Substitutions in a minibinder against a DUF1307 domain-containing protein from Thomasclavelia ramosa

Target sequence: MKKLIAVILPLLFLTGCSKTVETVCTIPEENSSGLTSSLKMTFVSKDGYVKEVEQKETTKLEGMDISNEEFKNASKELKKSYEKYKGLKYNYSYNKKNSEVVETLEIDCSKADSDTLTLIGLSINEQDLKDNEIIKISLKDSIKNMKSYGLECKEK

Starting binder: MKKRKKITYHIEVEKDENGNPVYTVIASVEGKPDEVYIVNSKQEATDAIFDYIKERGYDLPLDRLLLLTRFLQMHLNLPQSEVTVEVD

The predicted pose of the binder on its target:
């Protein structure tokens, strides 16, 4: 009896290979003359390229008597100043009870240009621009830049 | 006297003979002599920068205060950095 053993070739499931990776970089909270601030950068990347960046700064304004109108005007001016940059959204919130301002810069790397990336301490790989005219932001190079600014980085 | 001034801060961080950090802060305003501050910590350098504004009676609106604070939080870790801020 000839029995052809059907060898079922295992199907290689090519799933999840293109995962979104978060990398968080922080600088310790620092205090000077009534100002205490901290910085957190979150990089969302895929295949080693950064797609989104969030830069979050928390500033404690202890001992400062700042009016609601002054906060409103500052929010308006900061939003105008930052949103001149392509791909950048600026938001801020004020917690009067804690004397705390939280500022958030959100960068869409598909819309950002070199001016936007330079603003947040990143650089564009010029070889990637020449090869395909697509701006590609290396996660590895971004982390090197953050460490040169004194941030500590961890992949989630 | 003009109401709005631009202050340029040039900051250098070096190590002395004993390996301790030395911050040199140079504050420049057009038409005035530079002011030089030499301090031994990031906190003291930041204080010198804000004290320069306060001691000269300049007004630093909250939006520019927050911009300057963001710059200093990050850039005072570099060997050299420079920032220009407008005061009233």
């Amino acid at each position: 009896m000839k029995k052809l053993i059907a060898v079922i070739l295992p199907l290689l499931f090519l799933t999840g290979c293109s995962k979104t990776v978060e990398t968080v970089c922080t600088i310790p909270e620092e205090n000077s003359s009534g100002l205490t601030s901290s910085l957190k950068m979150t990089f969302v990347s895929k295949d080693g390229y950064v797609k989104e960046v969030e830069q979050k700064e928390t500033t404690k304004l202890e001992g400062m008597d700042i009016s609601n109108e002054e906060f409103k005007n500052a929010s308006k001016e900061l939003k105008k100043s930052y949103e001149k940059y392509k791909g950048l959204k600026y938001n801020y919130s004020y917690n009067k009870k804690n004397s705390e301002v939280v500022e958030t810069l959100e960068i869409d790397c598909s819309k950002a240009d070199s001016d936007t990336l330079t603003l947040i301490g990143l650089s564009i790989n010029e070889q990637d621009l020449k090869d395909n005219e697509i701006i590609k932001i290396s996660l590895k190079d971004s982390i090197k830049n953050m460490k040169s600014y004194g941030l500590e980085c961890k992949e989630k | 006297m003009k109401k709005r001034k631009k202050i340029t801060y040039h900051i250098e961080v070096e190590k002395d003979e004993n390996g301790n950090p030395v911050y040199t802060v140079i504050a420049s305003v057009e038409g005035k002599p530079d002011e030089v501050y030499i301090v031994n910590s990031k906190q003291e350098a930041t204080d010198a920068i804000f004290d320069y504004i306060k001691e000269r009676g300049y007004d630093l609106p909250l939006d520019r205060l927050l911009l300057l604070t963001r710059f200093l939080q990050m850039h005072l870790n570099l060997p050299q950095s420079e920032v220009t801020v407008e005061v009233d």

Every structure and outcome described here is computed, and no binding has been measured.

1. Leu62Val comes out behind the starting design in the prediction. In the binder's second helix, Leu62 rests against target Leu61, Ile66, Phe71 and Ala74, whereas valine meets only Glu70. The binder shifts, and its first helix loses contacts with target Asn31, Ser32 and Ser33. The shorter side chain probably cannot fill this hydrophobic patch.

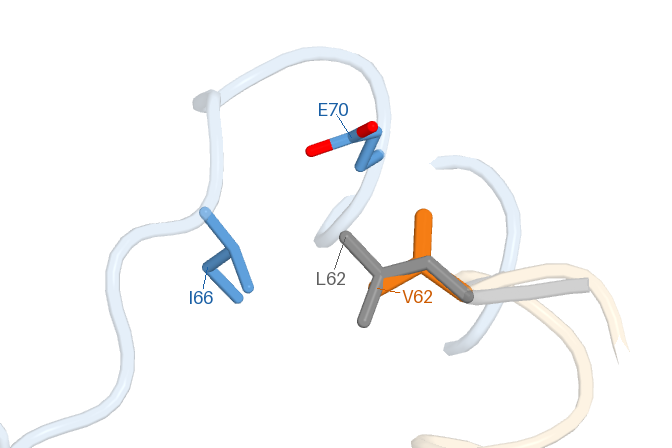
Leu62Val (old binder laid onto the new pose) near target Ile66 and Glu70, with the old side chain gray, the new orange and target residues blue. Only one of the repeated predictions is pictured each time, with dashes for its possible hydrogen bonds; a bond that most other predictions lack is treated as absent in the text.

2. Lys42Arg/Asp47Glu/Leu66Asn/Leu78Pro falls far behind, and the model cannot place it reliably. The original residues provide, respectively, a salt bridge to target Glu30, hydrogen bonds to Ser33, packing against Thr59, Leu78 and Glu103, and contact with Tyr149. Polar asparagine may suit the partly hydrophobic site of binder Leu66 poorly, but the substitutions cannot be judged separately.

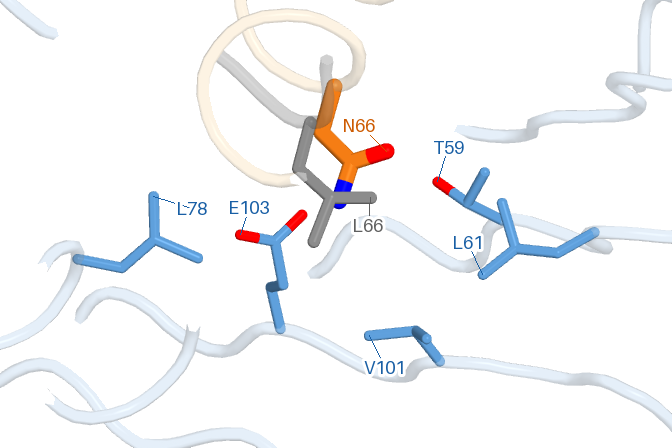
Leu66Asn, laid onto the earlier pose, with target Thr59, Leu78, Val101 and Glu103.

3. Thr69Val comes out ahead and becomes the best design so far. Both side chains, in the second helix, only graze target Leu35, Ser37, Glu57 and Thr59. Valine keeps threonine's shape without its hydroxyl, which may be easier to shield from water. Elsewhere, binder Gln43 and Asp47 gain hydrogen bonds to target Ser32, while Lys42 loses its packing against target Glu30.

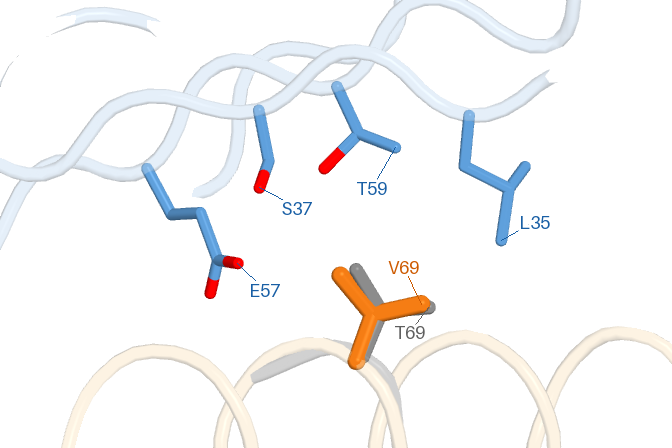
Thr69Val with target Leu35, Ser37, Glu57 and Thr59.

4. With Asn77His, the prediction puts the variant behind the best design so far. Histidine still touches target Tyr149 but lacks asparagine's hydrogen bond to that residue's backbone. This loss may explain the result, although contacts also rearrange around binder Leu66, Leu67 and Arg70, the last gaining a salt bridge to target Glu57.

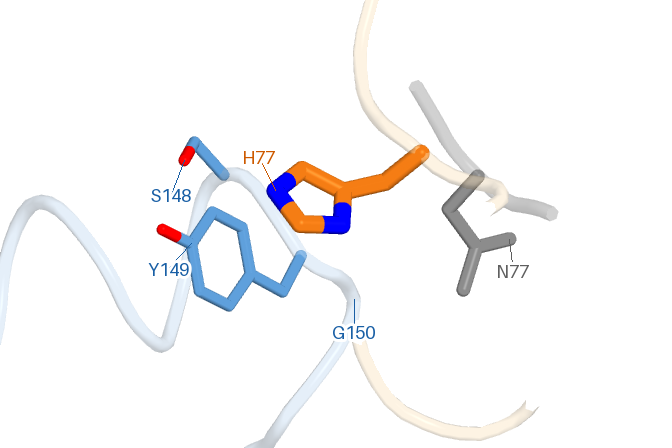
Asn77His with target Ser148, Tyr149 and Gly150.

5. Leu65Asp/Leu67Pro/Arg70Tyr/Asn77Glu ends far behind and adopts a different pose. Binder Asp65 trades contact with target Leu35 for a hydrogen bond to Ser32 and lies near the like-charged Glu57. Binder positions 70 and 77 lose their hydrogen bonds to target Gln55 and Tyr149. Pro67 retains leucine's contacts, but proline tends to disrupt helices. Any of these could contribute.

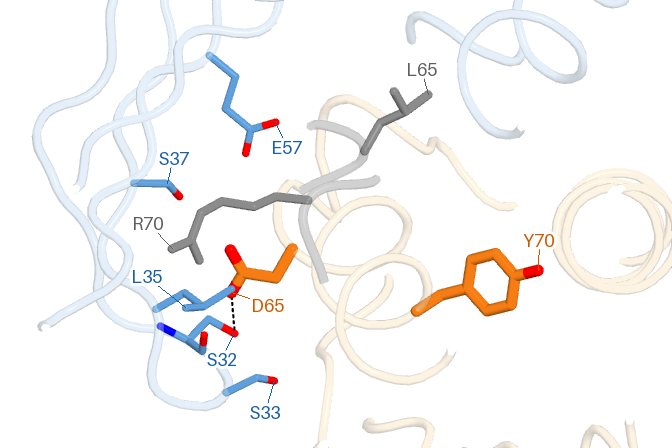
Leu65Asp and Arg70Tyr, with the old binder laid onto the new pose, near target Ser32, Leu35 and Glu57.

6. Leu78Gln finishes about level with the best design so far and is not retained. From the loop after the binder's second helix, glutamine lies against target Tyr149 as leucine does, suggesting that this position tolerates a polar group. New contacts elsewhere, with target Tyr82, Leu119 and Met146, bring no clear advantage.

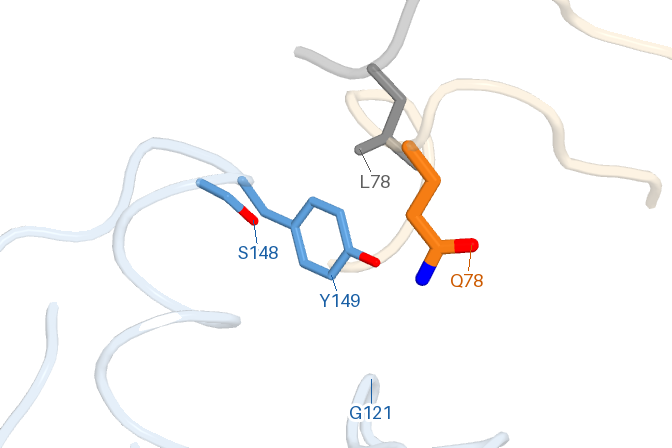
Leu78Gln with target Gly121, Ser148 and Tyr149.

7. The prediction places Gln43Glu/Thr46Val/Leu66Ile/Met74Leu far behind, with no dependable binding mode. Binder Gln43 and Thr46 normally engage target Ser32, Leu66 lies against target Thr59 and Leu78, and Met74 meets target Leu39 and Tyr149. Although each substitution roughly preserves size, together they alter charge, polarity and branching across both helices, and the cause is unresolved.

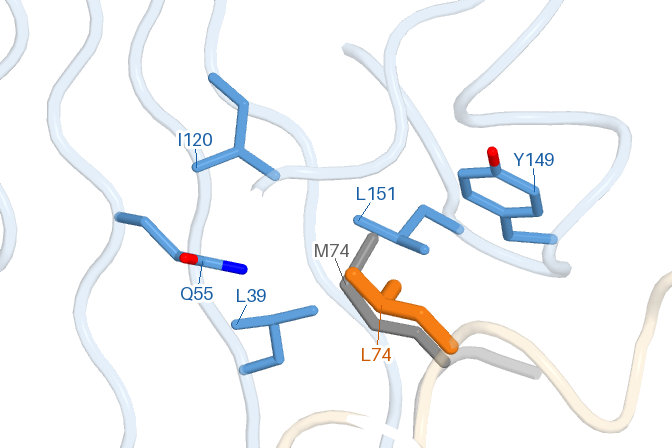
Met74Leu with target Leu39, Gln55, Ile120, Tyr149 and Leu151.

8. Val69Asp comes out behind. Aspartate makes firmer contact with target Leu35 than valine does, but brings a negative charge close to target Glu57. Repulsion and the cost of partly burying a carboxylate are plausible reasons, consistent with nonpolar valine also faring better than threonine here.

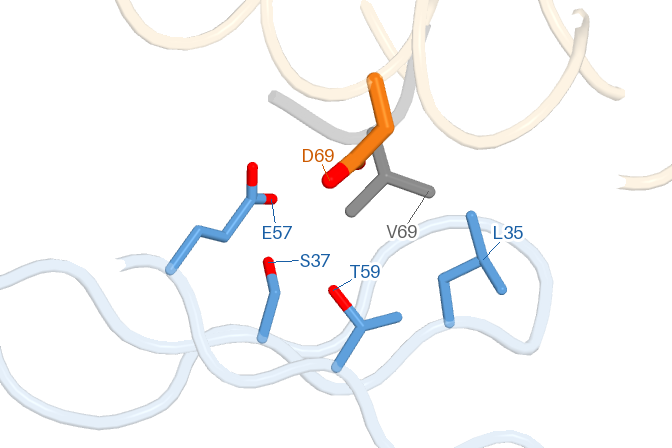
Val69Asp with target Leu35, Ser37, Glu57 and Thr59.

9. Leu62Arg drops far behind in the prediction, which leaves its placement uncertain. A long, charged side chain replaces the leucine seated against target Ile66, Phe71 and Ala74. Taken with the valine variant, this suggests that the patch needs both hydrophobicity and adequate reach.

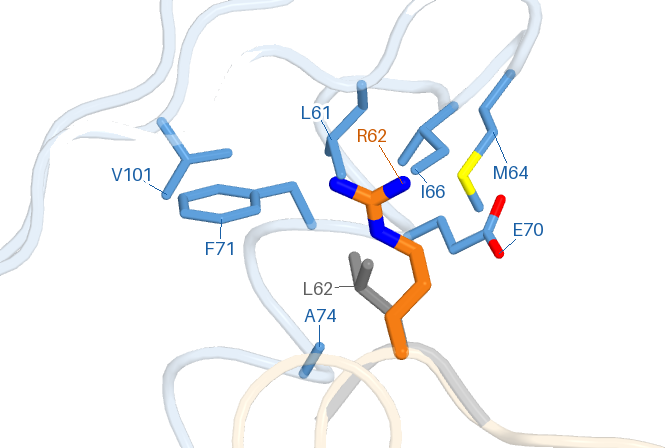
Leu62Arg, laid onto the earlier pose, with target Leu61, Ile66, Phe71 and Ala74.

10. Gln43Leu comes out far behind, without a reliably modelled complex. In the binder's first helix, Gln43 hydrogen-bonds to the backbone of target Asn31 and, through its own backbone, to Ser32. Leucine has no side-chain amide and probably suits this polar stretch poorly, although the contacts alone do not explain so large an effect.

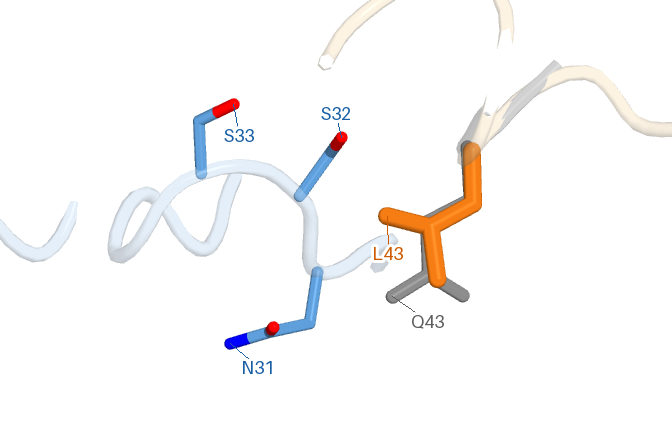
Gln43Leu, laid onto the earlier pose, with target Asn31, Ser32 and Ser33.

11. For Asp63Ser/Leu66Arg/Gln73Trp/Leu78Ile, the predicted result is far behind, and the binder's position is unresolved. Arginine introduces charge where binder Leu66 meets target Thr59 and Leu78, and tryptophan adds bulk where Gln73 meets target Ser37 and Ser38. The other substitutions alter residues facing target Ala74 and Tyr149, so no single cause can be assigned.

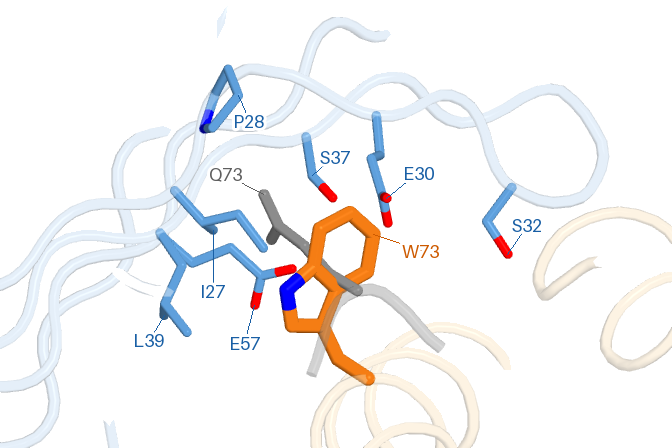
Gln73Trp with target Ile27, Glu30, Ser37, Leu39 and Glu57.

12. Thr46Val/Phe50His/Leu66Val/Val69Asn lands far behind, and no trustworthy pose emerges. The binder gives up a hydroxyl beside target Ser32, becomes more polar at positions 50 and 69 near target Leu35, and shortens the side chain facing target Leu78. Poorer hydrophobic packing is one possible explanation for the combined effect.

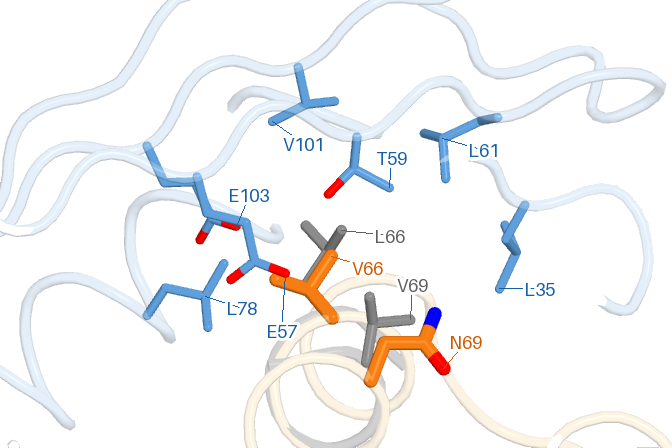
Leu66Val and Val69Asn, laid onto the earlier pose, with target Leu35, Glu57, Thr59 and Leu78.

13. Asp63Met comes out behind in the prediction. Near the start of the binder's second helix, methionine touches target Ala74, Glu77 and Leu78, just as aspartate does. The larger hydrophobic side chain finds no new partner, and the contacts do not explain the decline.

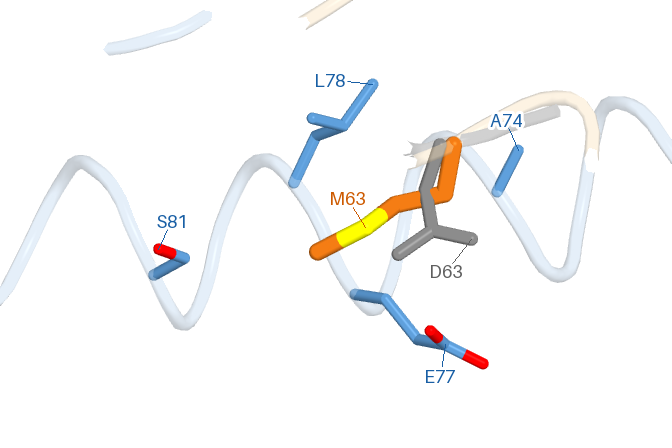
Asp63Met with target Ala74, Glu77, Leu78 and Ser81.

14. Lys32Glu/Leu67Lys/Gln73Leu/His75Gly is roughly even with the best design so far and is not carried forward. Binder position 32 lies in a loop without steady target contact. Lys67 adds a hydrogen bond to target Ser81, and Leu73 extends to target Ile27 and Glu57. Gly75 loses contact with target Tyr149, and binder Gln43 loses its bond to target Asn31. Gains and losses may cancel.

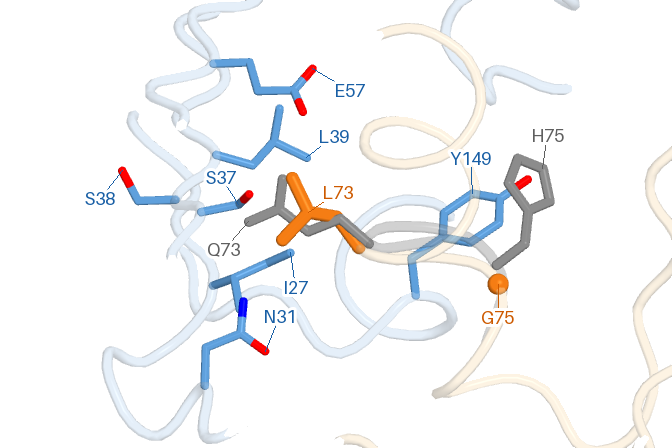
Gln73Leu and His75Gly with target Ile27, Ser37, Ser38, Glu57 and Tyr149.

15. Gln73Leu alone moves ahead in the prediction and becomes the best design so far. Leucine keeps glutamine's contacts with target Ser37 and Ser38 and adds Ile27, Glu30 and Glu57, while binder Lys42 regains packing against target Glu30. A nonpolar side chain appears to cover these strands better. The other substitutions in variant 14 therefore seem, collectively, to have offset this benefit.

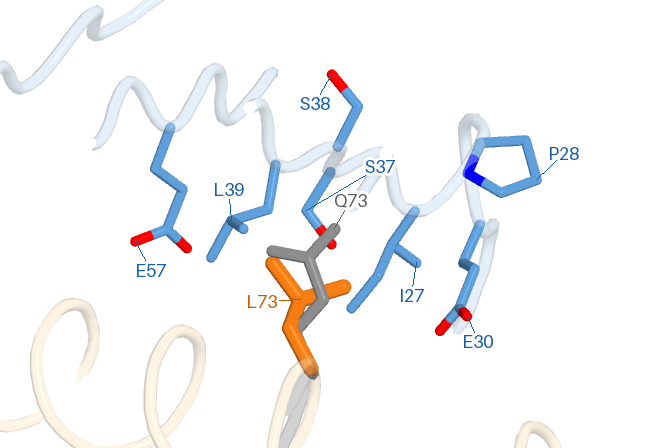
Gln73Leu with target Ile27, Glu30, Ser37, Ser38 and Glu57.

16. His75Val comes out behind. Histidine in the binder's second helix leans against target Tyr149, whereas valine makes no lasting contact with the target. The lost contact may contribute, as may valine's modest helix propensity, but this variant cannot distinguish the two.

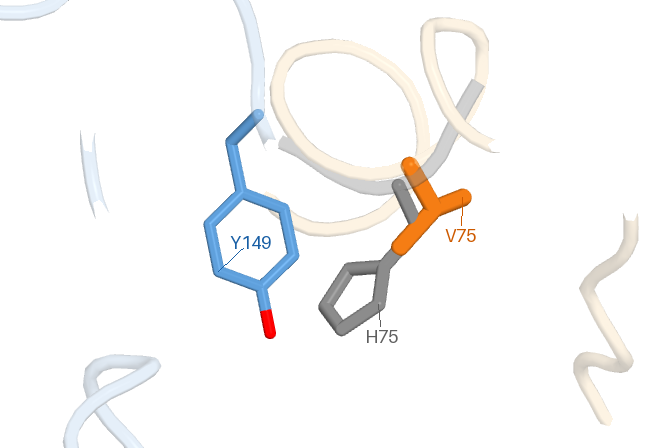
His75Val with target Tyr149.

17. In the prediction, Met74Gln falls behind. Glutamine exchanges methionine's packing against target Leu39 and Tyr149 for contact with Ile120 and hydrogen bonds to Gln55 and the Ile120 backbone. Neighboring binder Leu73 also loses target Ile27 and Glu30. The new polar bonds apparently do not compensate for the lost packing.

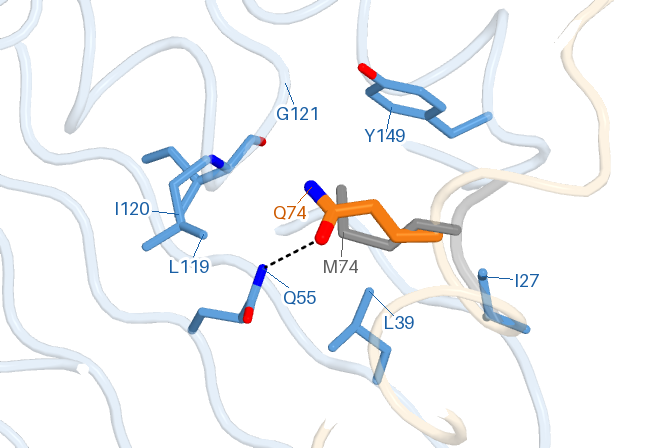
Met74Gln with target Leu39, Gln55, Ile120 and Tyr149.

18. Val13Leu/Val29Glu/Leu67Lys/His75Asp comes out ahead and is retained. Binder positions 13 and 29, in a strand and a loop, make no steady target contact before or after. Lys67 preserves packing against target Leu78 and Tyr82 and hydrogen-bonds to Ser81, as its long aliphatic stem and terminal amine allow. Asp75 only brushes target Tyr149, so close contact there is evidently dispensable. Binder Leu66, Arg70 and Met74 gain packing against target Val101, Gln55 and Leu151, respectively. The benefit cannot be credited to one substitution.

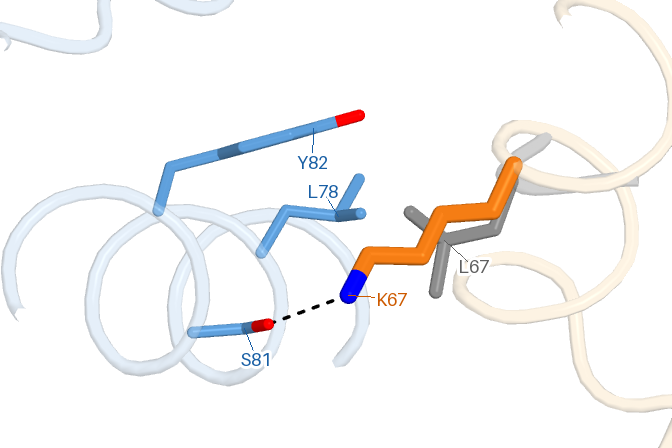
Leu67Lys with target Leu78, Ser81 and Tyr82.

The best design overall is variant 18, which carries Val13Leu/Val29Glu/Leu67Lys/Thr69Val/Gln73Leu/His75Asp. It comes out far ahead of the starting design in the prediction, with a confidently modelled interface.

Final binder: MKKRKKITYHIELEKDENGNPVYTVIASEEGKPDEVYIVNSKQEATDAIFDYIKERGYDLPLDRLLKLVRFLLMDLNLPQSEVTVEVD

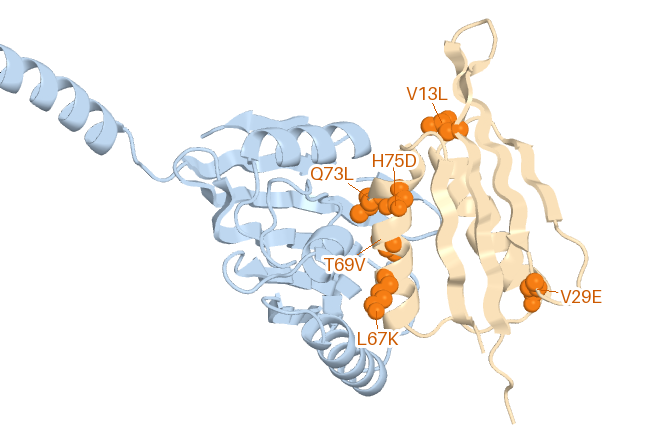
The final complex, with the target pale blue, the binder pale orange and side chains that differ from the start shown as orange spheres.

Against this target, the predictions favor nonpolar side chains along the binder's second helix: Leu62 against target Ile66, Phe71 and Ala74; Val69 near target Leu35 and Glu57; Leu73 across target Ile27, Ser37 and Ser38; and Met74 against target Leu39 and Tyr149. They also favor polar Gln43 beside target Ser32, Asn77 bonded to the target Tyr149 backbone, and aspartate over methionine at binder position 63.

Other binder residues carry modelled contacts but are substituted only in combination. Lys42 pairs with target Glu30, and Thr46, Asp47 and Phe50 line target Ser32, Ser33 and Leu35. Leu66 and Lys67 meet target Leu78, and Arg70 hydrogen-bonds to target Gln55. Binder position 78 tolerates glutamine.

The predictions disfavor a shorter or charged residue at binder position 62, leucine at 43, an acid at 69, glutamine at 74, valine at 75 and histidine at 77. Extra hydrogen bonds do not reliably help when they replace hydrophobic packing.